Designing a minibinder against a FlgN family protein

The target was a FlgN family protein from Desulfobacterales, possibly a single domain of it. Its site was largely helical, with hydrophobic side chains bordered by charged ones.

Target sequence: MIEHELVTRFDRLKSTYEALYACLKEERRYLPQAKVEKLQVVVQKIEHTVSKINQERTDLLSVLSKFTGKASPSLHIDSLLRFISPMYHHHFQTTYEDVDRLTNEVKRYAKENRFLIEDSLNFIEETIHKVMGAKEKNTTYDKEMKLRRLKHNNLLLSKEV

The starting binder had 63 residues in three helices: SDFGSTDKDIFEGILNLIPNNPRNRGMPDFVLEDVKEDDSDEEKLKKVIIKLFIFKDFLKKRL

Structure prediction before any mutation:
């Protein structure tokens, strides 16, 4: 019973990490294109999938704690293989290694997406500064009209995110 | 430098990022989606700036 639980839960965890990795790839593709509507959907999927991974990891620890009677059970491969019949060792070890690999790939892609966001912000802020500096010398009215429109758009966008 | 010349150079620089051919554009589609070919240069610039502020706010929240 515990071996089926462990195998099933690690297979699920692998699939959830694969879904997160796919979402991070979509974010990376849409960021240079500034596809805000698609990015809002992808970011919501990322947040949901991260929450799901955290819950799946918590549930796994709970199952092991109940079975072993230990408050902090080990998740090391050697400790887990003791609960799994040899017939399933190859599959389980492969899945375990895939989860470890996916975790590292997800961390790398998330870091790269963060760098891309920071670079995009620098470009946008420089562009706005150049334009607003030139327009500020033209009229105060024009600056105030832009700020009013931006405040309205920010309120609507913030409520939907 | 001359304020008039500087303003024109900035407008020309941003307007040159509005491509006639999508394969050669420097600006993302979202930034340009409301820009029309028959818009004045001033209207094109206003539309671009509004979109850049929207994208900036999204990126700051994502970060």
């Amino acid at each position: 019973m515990i071996e089926h639980e462990l195998v099933t839960r690690f297979d699920r965890l692998k699939s959830t990490y694969e879904a997160l990795y796919a979402c991070l790839k979509e974010e990376r593709r849409y960021l240079p294109q500034a596809k805000v509507e698609k990015l809002q959907v992808v970011v919501q999927k990322i947040e949901h999938t991260v929450s799901k991974i955290n819950q799946e990891r918590t549930d796994l620890l709970s199952v092991l704690s109940k079975f072993t009677g230990k408050a902090s059970p080990s998740l090391h491969i050697d400790s887990l293989l003791r609960f799994i019949s040899p017939m399933y060792h190859h599959h389980f070890q492969t899945t375990y290694e895939d989860v470890d690999r996916l975790t590292n790939e997800v961390k790398r892609y998330a870091k790269e997406n963060r760098f891309l966001i920071e670079d995009s912000l620098n470009f946008i802020e420089e562009t706005i500064h150049k334009v607003m500096g030139a327009k500020e010398k033209n009229t105060t009215y024009d600056k105030e009209m832009k700020l009013r429109r931006l405040k309205h758009n920010n309120l609507l966008l913030s409520k939907e995110v | 430098s001359d304020f008039g010349s500087t303003d024109k150079d900035i407008f020309e620089g941003i307007l040159n990022l509005i491509p006639n051919n999508p394969r050669n554009r420097g600006m993302p589609d979202f930034v340009l989606e409301d820009v029309k070919e028959d818009d004045s240069d001033e209207e094109k610039l206003k539309k671009v700036i509004i979109k850049l502020f929207i994208f900036k706010d999204f990126l700051k929240k994502r970060l």

All structures and binding effects here were computed, and only experiments could confirm them. Each design was made from, and compared with, the best so far, called the working design. Mutations are always in the binder, and the partners they touch are in the target.

1. We began in helix 3 with L52Y and R62G. L52 had packed against I124, T127 and I128, while R62 had paired with E27 and touched V43 and I117. The pair was predicted to destabilize the complex severely. No reliable pose emerged, perhaps because tyrosine crowded its site or glycine gave up the salt bridge.

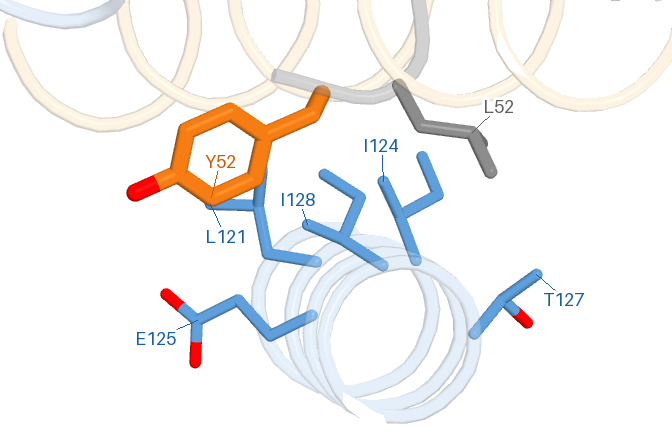
L52Y near target I124, T127 and I128, with the old side chain gray, the new orange and target residues blue. Here and below, any dashes link polar atoms that lie close in one sampled model; the text goes by what most predictions agree on, which may be fewer bonds.

2. Next came K46R, F58M and K60L. K46 had no steady partner, F58 lay against L39, Q40 and V43, and K60 touched L121 and paired with E125. This was a poorer predicted binder. The pose shifted, M58 traded V43 for V36, and uncharged L60 lost the salt bridge; either change may have mattered.

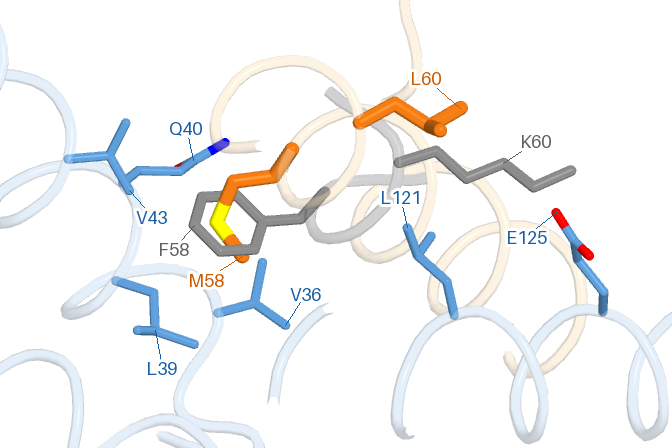
F58M and K60L with target V36, L39, Q40, V43, L121 and E125.

3. D7Q, I14P and L63G replaced residues touching, respectively, A134; T127 and V131; and R114, I117, E118 and L121. They were expected to hurt badly. The binder found no dependable placement. Proline may have disrupted helix 1, and glycine offered no side chain for packing.

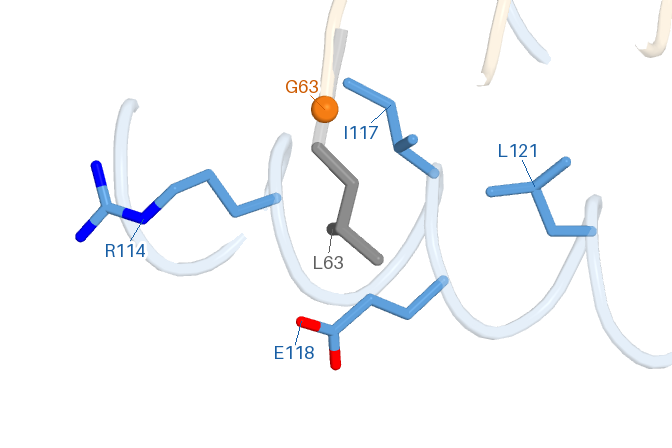
L63G beside target R114, I117, E118 and L121.

4. We then tried P28S, E42D and F55E. P28 had touched Q33 and A34, E42 had paired with K135, and F55 had rested on A34, V36 and I124. The set was predicted to be strongly deleterious. Its pose was uncertain, plausibly because E55 put a charge against a hydrophobic patch.

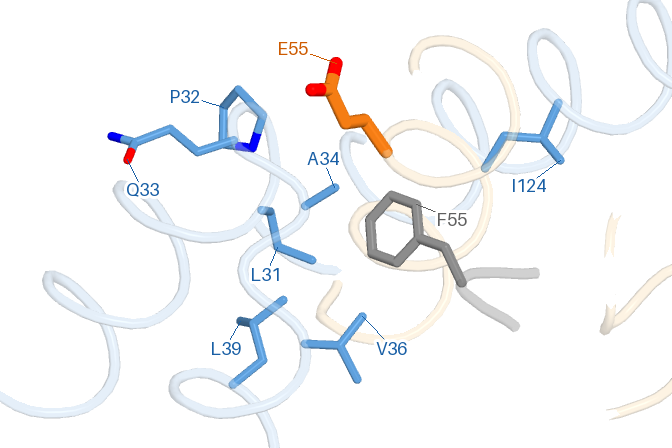
F55E, laid onto the earlier pose, near target A34, V36 and I124.

5. In K46W, F53I and K56Y, K46 had been free, F53 had touched I128, and K56 had touched L121 and E125. The predicted effect was neutral, so the working design stayed. In a shifted pose, W46 remained free, I53 met L150, and Y56 added I124 and a hydrogen bond to E125. Losing binder K60's salt bridge may have offset these gains.

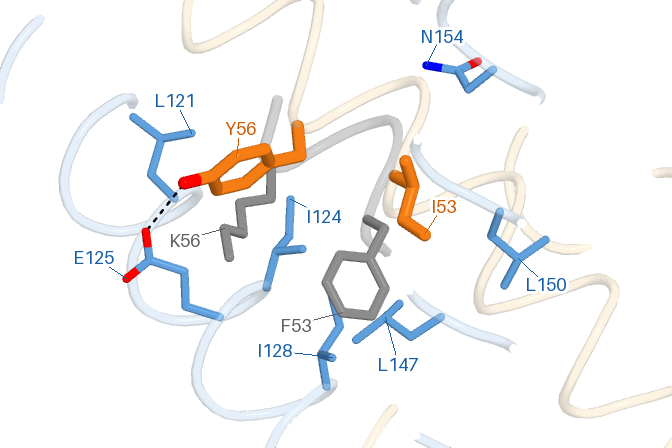
K56Y and F53I with target L121, I124, E125, I128 and L150.

6. D7V, I50D and L63W changed the contact with A134, a residue without a steady partner, and the terminal leucine covering R114, I117, E118 and L121. They were expected neither to help nor to hurt, and were not kept. The pose moved and V7 and D50 lacked partners, but W63 retained all of leucine's, suggesting room for bulk there.

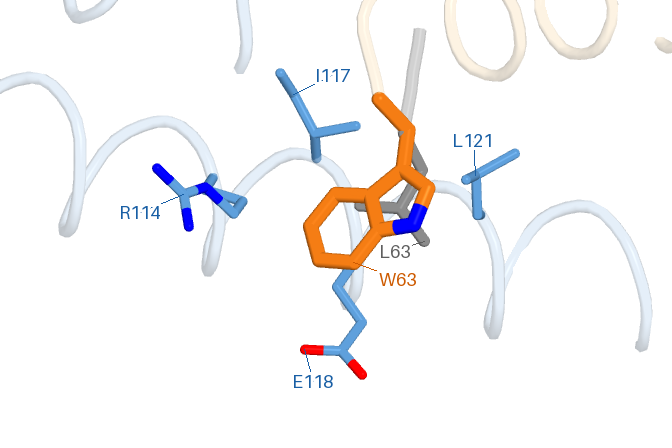
L63W against target R114, I117, E118 and L121.

7. K46D and F53A altered the unpartnered lysine and the ring on I128. Together they were predicted to stabilize the complex, giving a new working design. A53 let go of I128, but D46 formed a salt bridge with K135, and a shift brought binder I18 and P19 onto F123. The charge reversal probably suited the nearby lysine, though it was not tested alone.

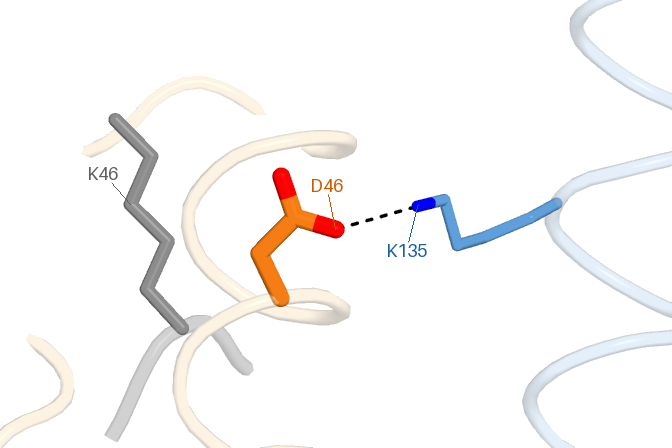
K46D near target K135, with the old binder laid onto the new pose.

8. P19K, G26K and A53F followed. P19 had touched F123, G26 had a backbone hydrogen bond with P32, and A53 had no steady partner. These were expected to help, and we carried them forward. K19 lost contact, K26 met Q33, and the restored F53 covered I128 and M132. As the pose shifted, binder F3 reached K130 and V131, so added hydrophobic packing may explain the gain.

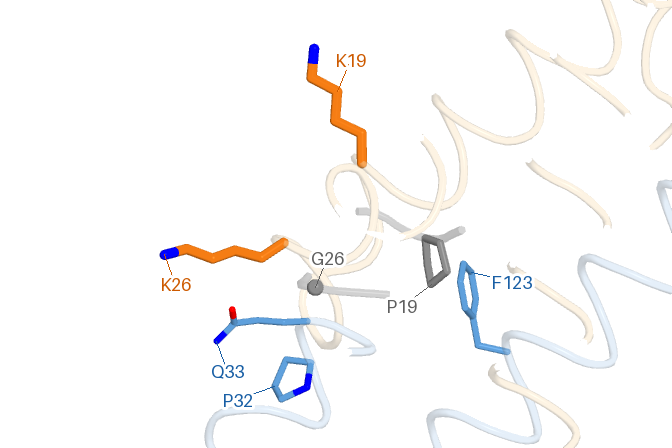
G26K and P19K with target P32, Q33 and F123.

9. With I54M and R62H, we replaced an isoleucine on V36 and H152 and the arginine on E27, V43 and I117. The result was predicted to be deleterious. M54 had no steady contact, and H62 kept only V43. Shorter and mostly uncharged, histidine probably could not replace arginine's salt bridge.

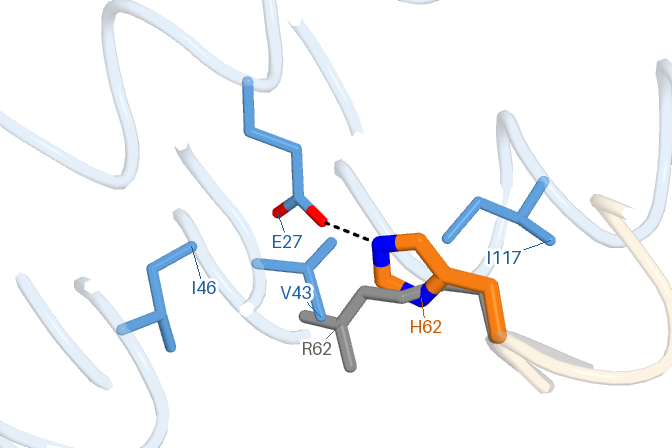
R62H near target E27, V43 and I117.

10. N21K, D57E and F58L came next. N21 had touched F123, D57 was free, and F58 covered V36, L39, Q40 and V43. This was a far poorer predicted binder. Yet K21 paired with D119, E57 stayed free, and L58 kept the same partners. These contacts explain little, although the shifted pose pulled binder F3 off K130 and V131.

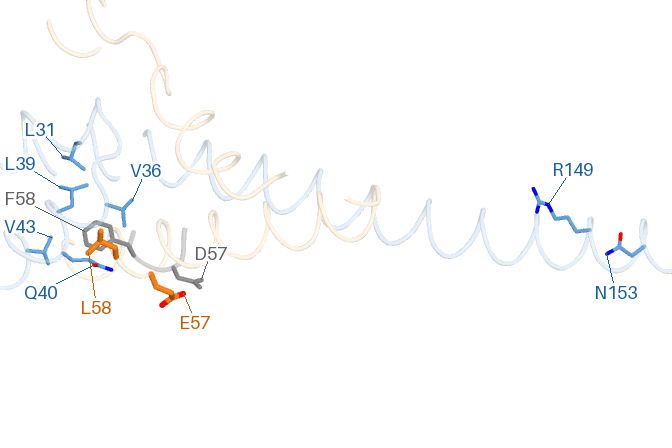
F58L and D57E with target V36, L39, Q40, V43 and R149.

11. Before L17F, I50V and L59I, L17 had grazed F123, T127 and K130, I50 had grazed R148, and L59 had packed on I117, S120 and L121. The mutations were predicted to destabilize the complex greatly. F17 packed more fully and added E126, but V50 lost touch and I59 lost S120. Isoleucine's branching near the backbone may have fitted poorly.

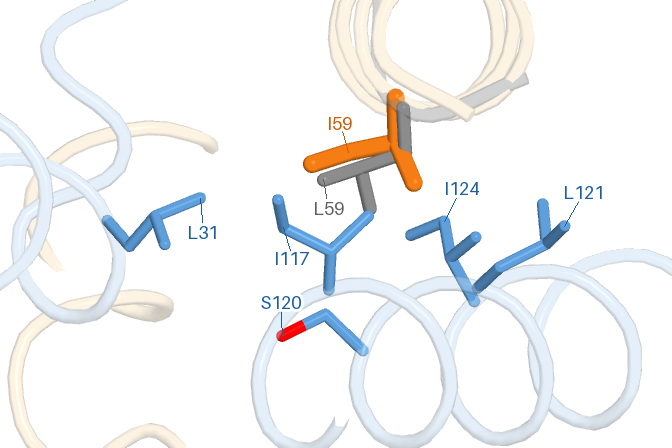
L59I beside target I117, S120 and L121.

12. We turned to K8E, N24Q and P28I. K8 and P28 had no steady partners, and loop residue N24 only brushed L31, P32, S120 and F123. The trio was predicted to be highly beneficial and became the working design. E8 and I28 stayed free, while Q24 hydrogen-bonded to D119 and S120 and packed on F123. Glutamine's extra methylene probably brought its amide within reach, though the other mutations may have contributed.

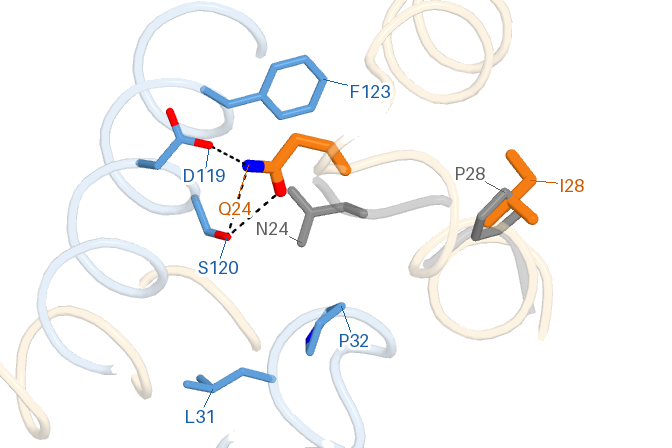
N24Q and P28I with target P32, D119, S120 and F123.

13. I10V, L45I and F53W changed residues that had packed on V131, A134 and K135, skimmed K135, and covered I128 and M132, respectively. They were predicted to be neutral and were set aside. V10 kept only V131, I45 remained marginal, and W53 exchanged M132 for R149. Position 53 again seemed tolerant of different hydrophobic residues.

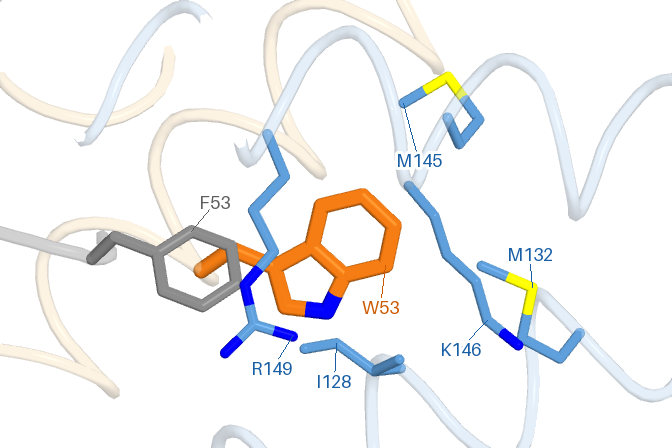
F53W near target I128, M132 and R149.

14. Then came Q24S, F30M and F53N. Q24 had engaged D119, S120 and F123, F30 had covered A34 and V36, and F53 lay on I128 and M132. The combination was expected to hurt greatly. S24 kept only F123, M30 only A34, and N53 scarcely reached I128. Serine was probably too short for the hydrogen bonds, but the lost packing could also be responsible.

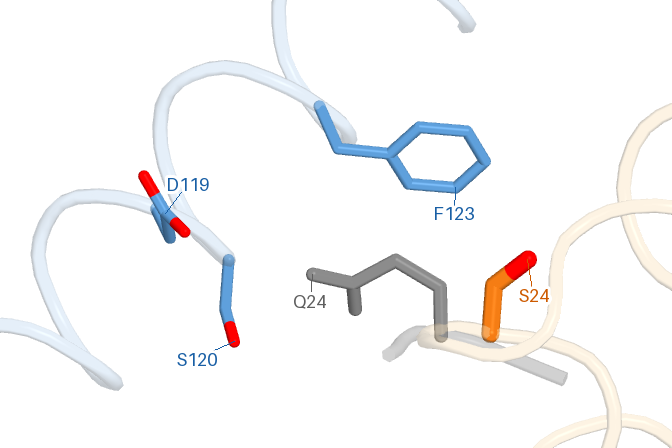
Q24S beside target D119, S120 and F123.

15. L59I and L63V replaced the leucines on I117, S120 and L121 and on R114, I117 and E118. They gave a poorer predicted binder. I59 again lost S120, and V63 touched only L121, apparently too short to cover the same surface.

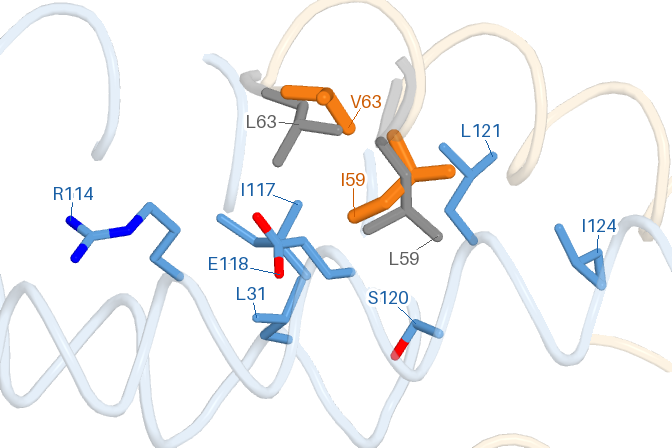
L59I and L63V with target R114, I117, E118, S120 and L121.

16. In I54L, F55I and K56M, I54 had touched V36, F55 had covered A34, V36 and I124, and K56 had touched I124. A large destabilization of the complex was predicted. M56 added I128, but L54 and I55 both lost V36, and binder F3 lost its contacts. Uncovering V36 was a plausible cause.

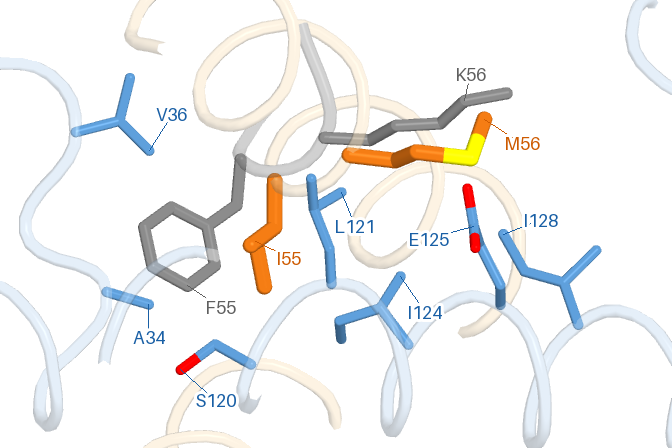
F55I and K56M with target A34, V36, I124 and I128.

The best overall was design 12, a far better predicted binder than the start, with a confidently modelled interface. It carried K8E, P19K, N24Q, G26K, P28I and K46D.

Final sequence: SDFGSTDEDIFEGILNLIKNNPRQRKMIDFVLEDVKEDDSDEEKLDKVIIKLFIFKDFLKKRL

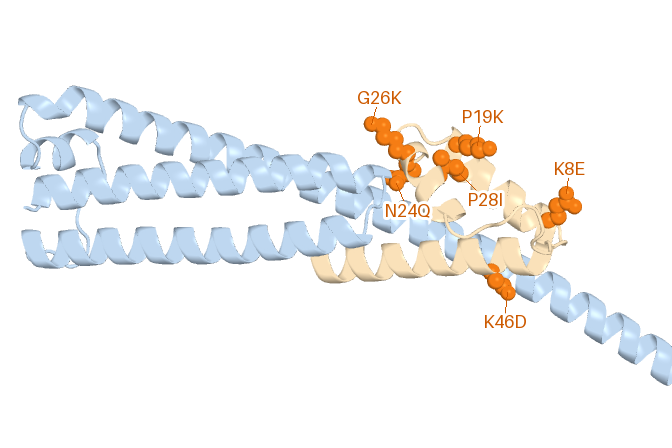
The final complex, target pale blue and binder pale orange, with side chains changed from the start as orange spheres.

So what did this target want? Mutations always came in groups, so each preference is an inference. The predictions favored a hydrophobic face on binder helix 3: aromatic F55 and F58 with I54 around target V36, L52 on I124 and I128, L59 on I117, S120 and L121, and leucine or tryptophan at 63. Binder F3, I10 and I14 extended the packing to target V131, and F30 covered A34 and V36.

Among polar contacts, they favored binder Q24 reaching D119 and S120, R62 pairing with E27, and K60 with E125. Aspartate at binder position 46 accompanied a gain, although its salt bridge did not persist, and position 53 was comparatively forgiving. They argued against charge at 55, proline within helix 1, isoleucine at 59, and shorter side chains at 24, 58, 62 and 63.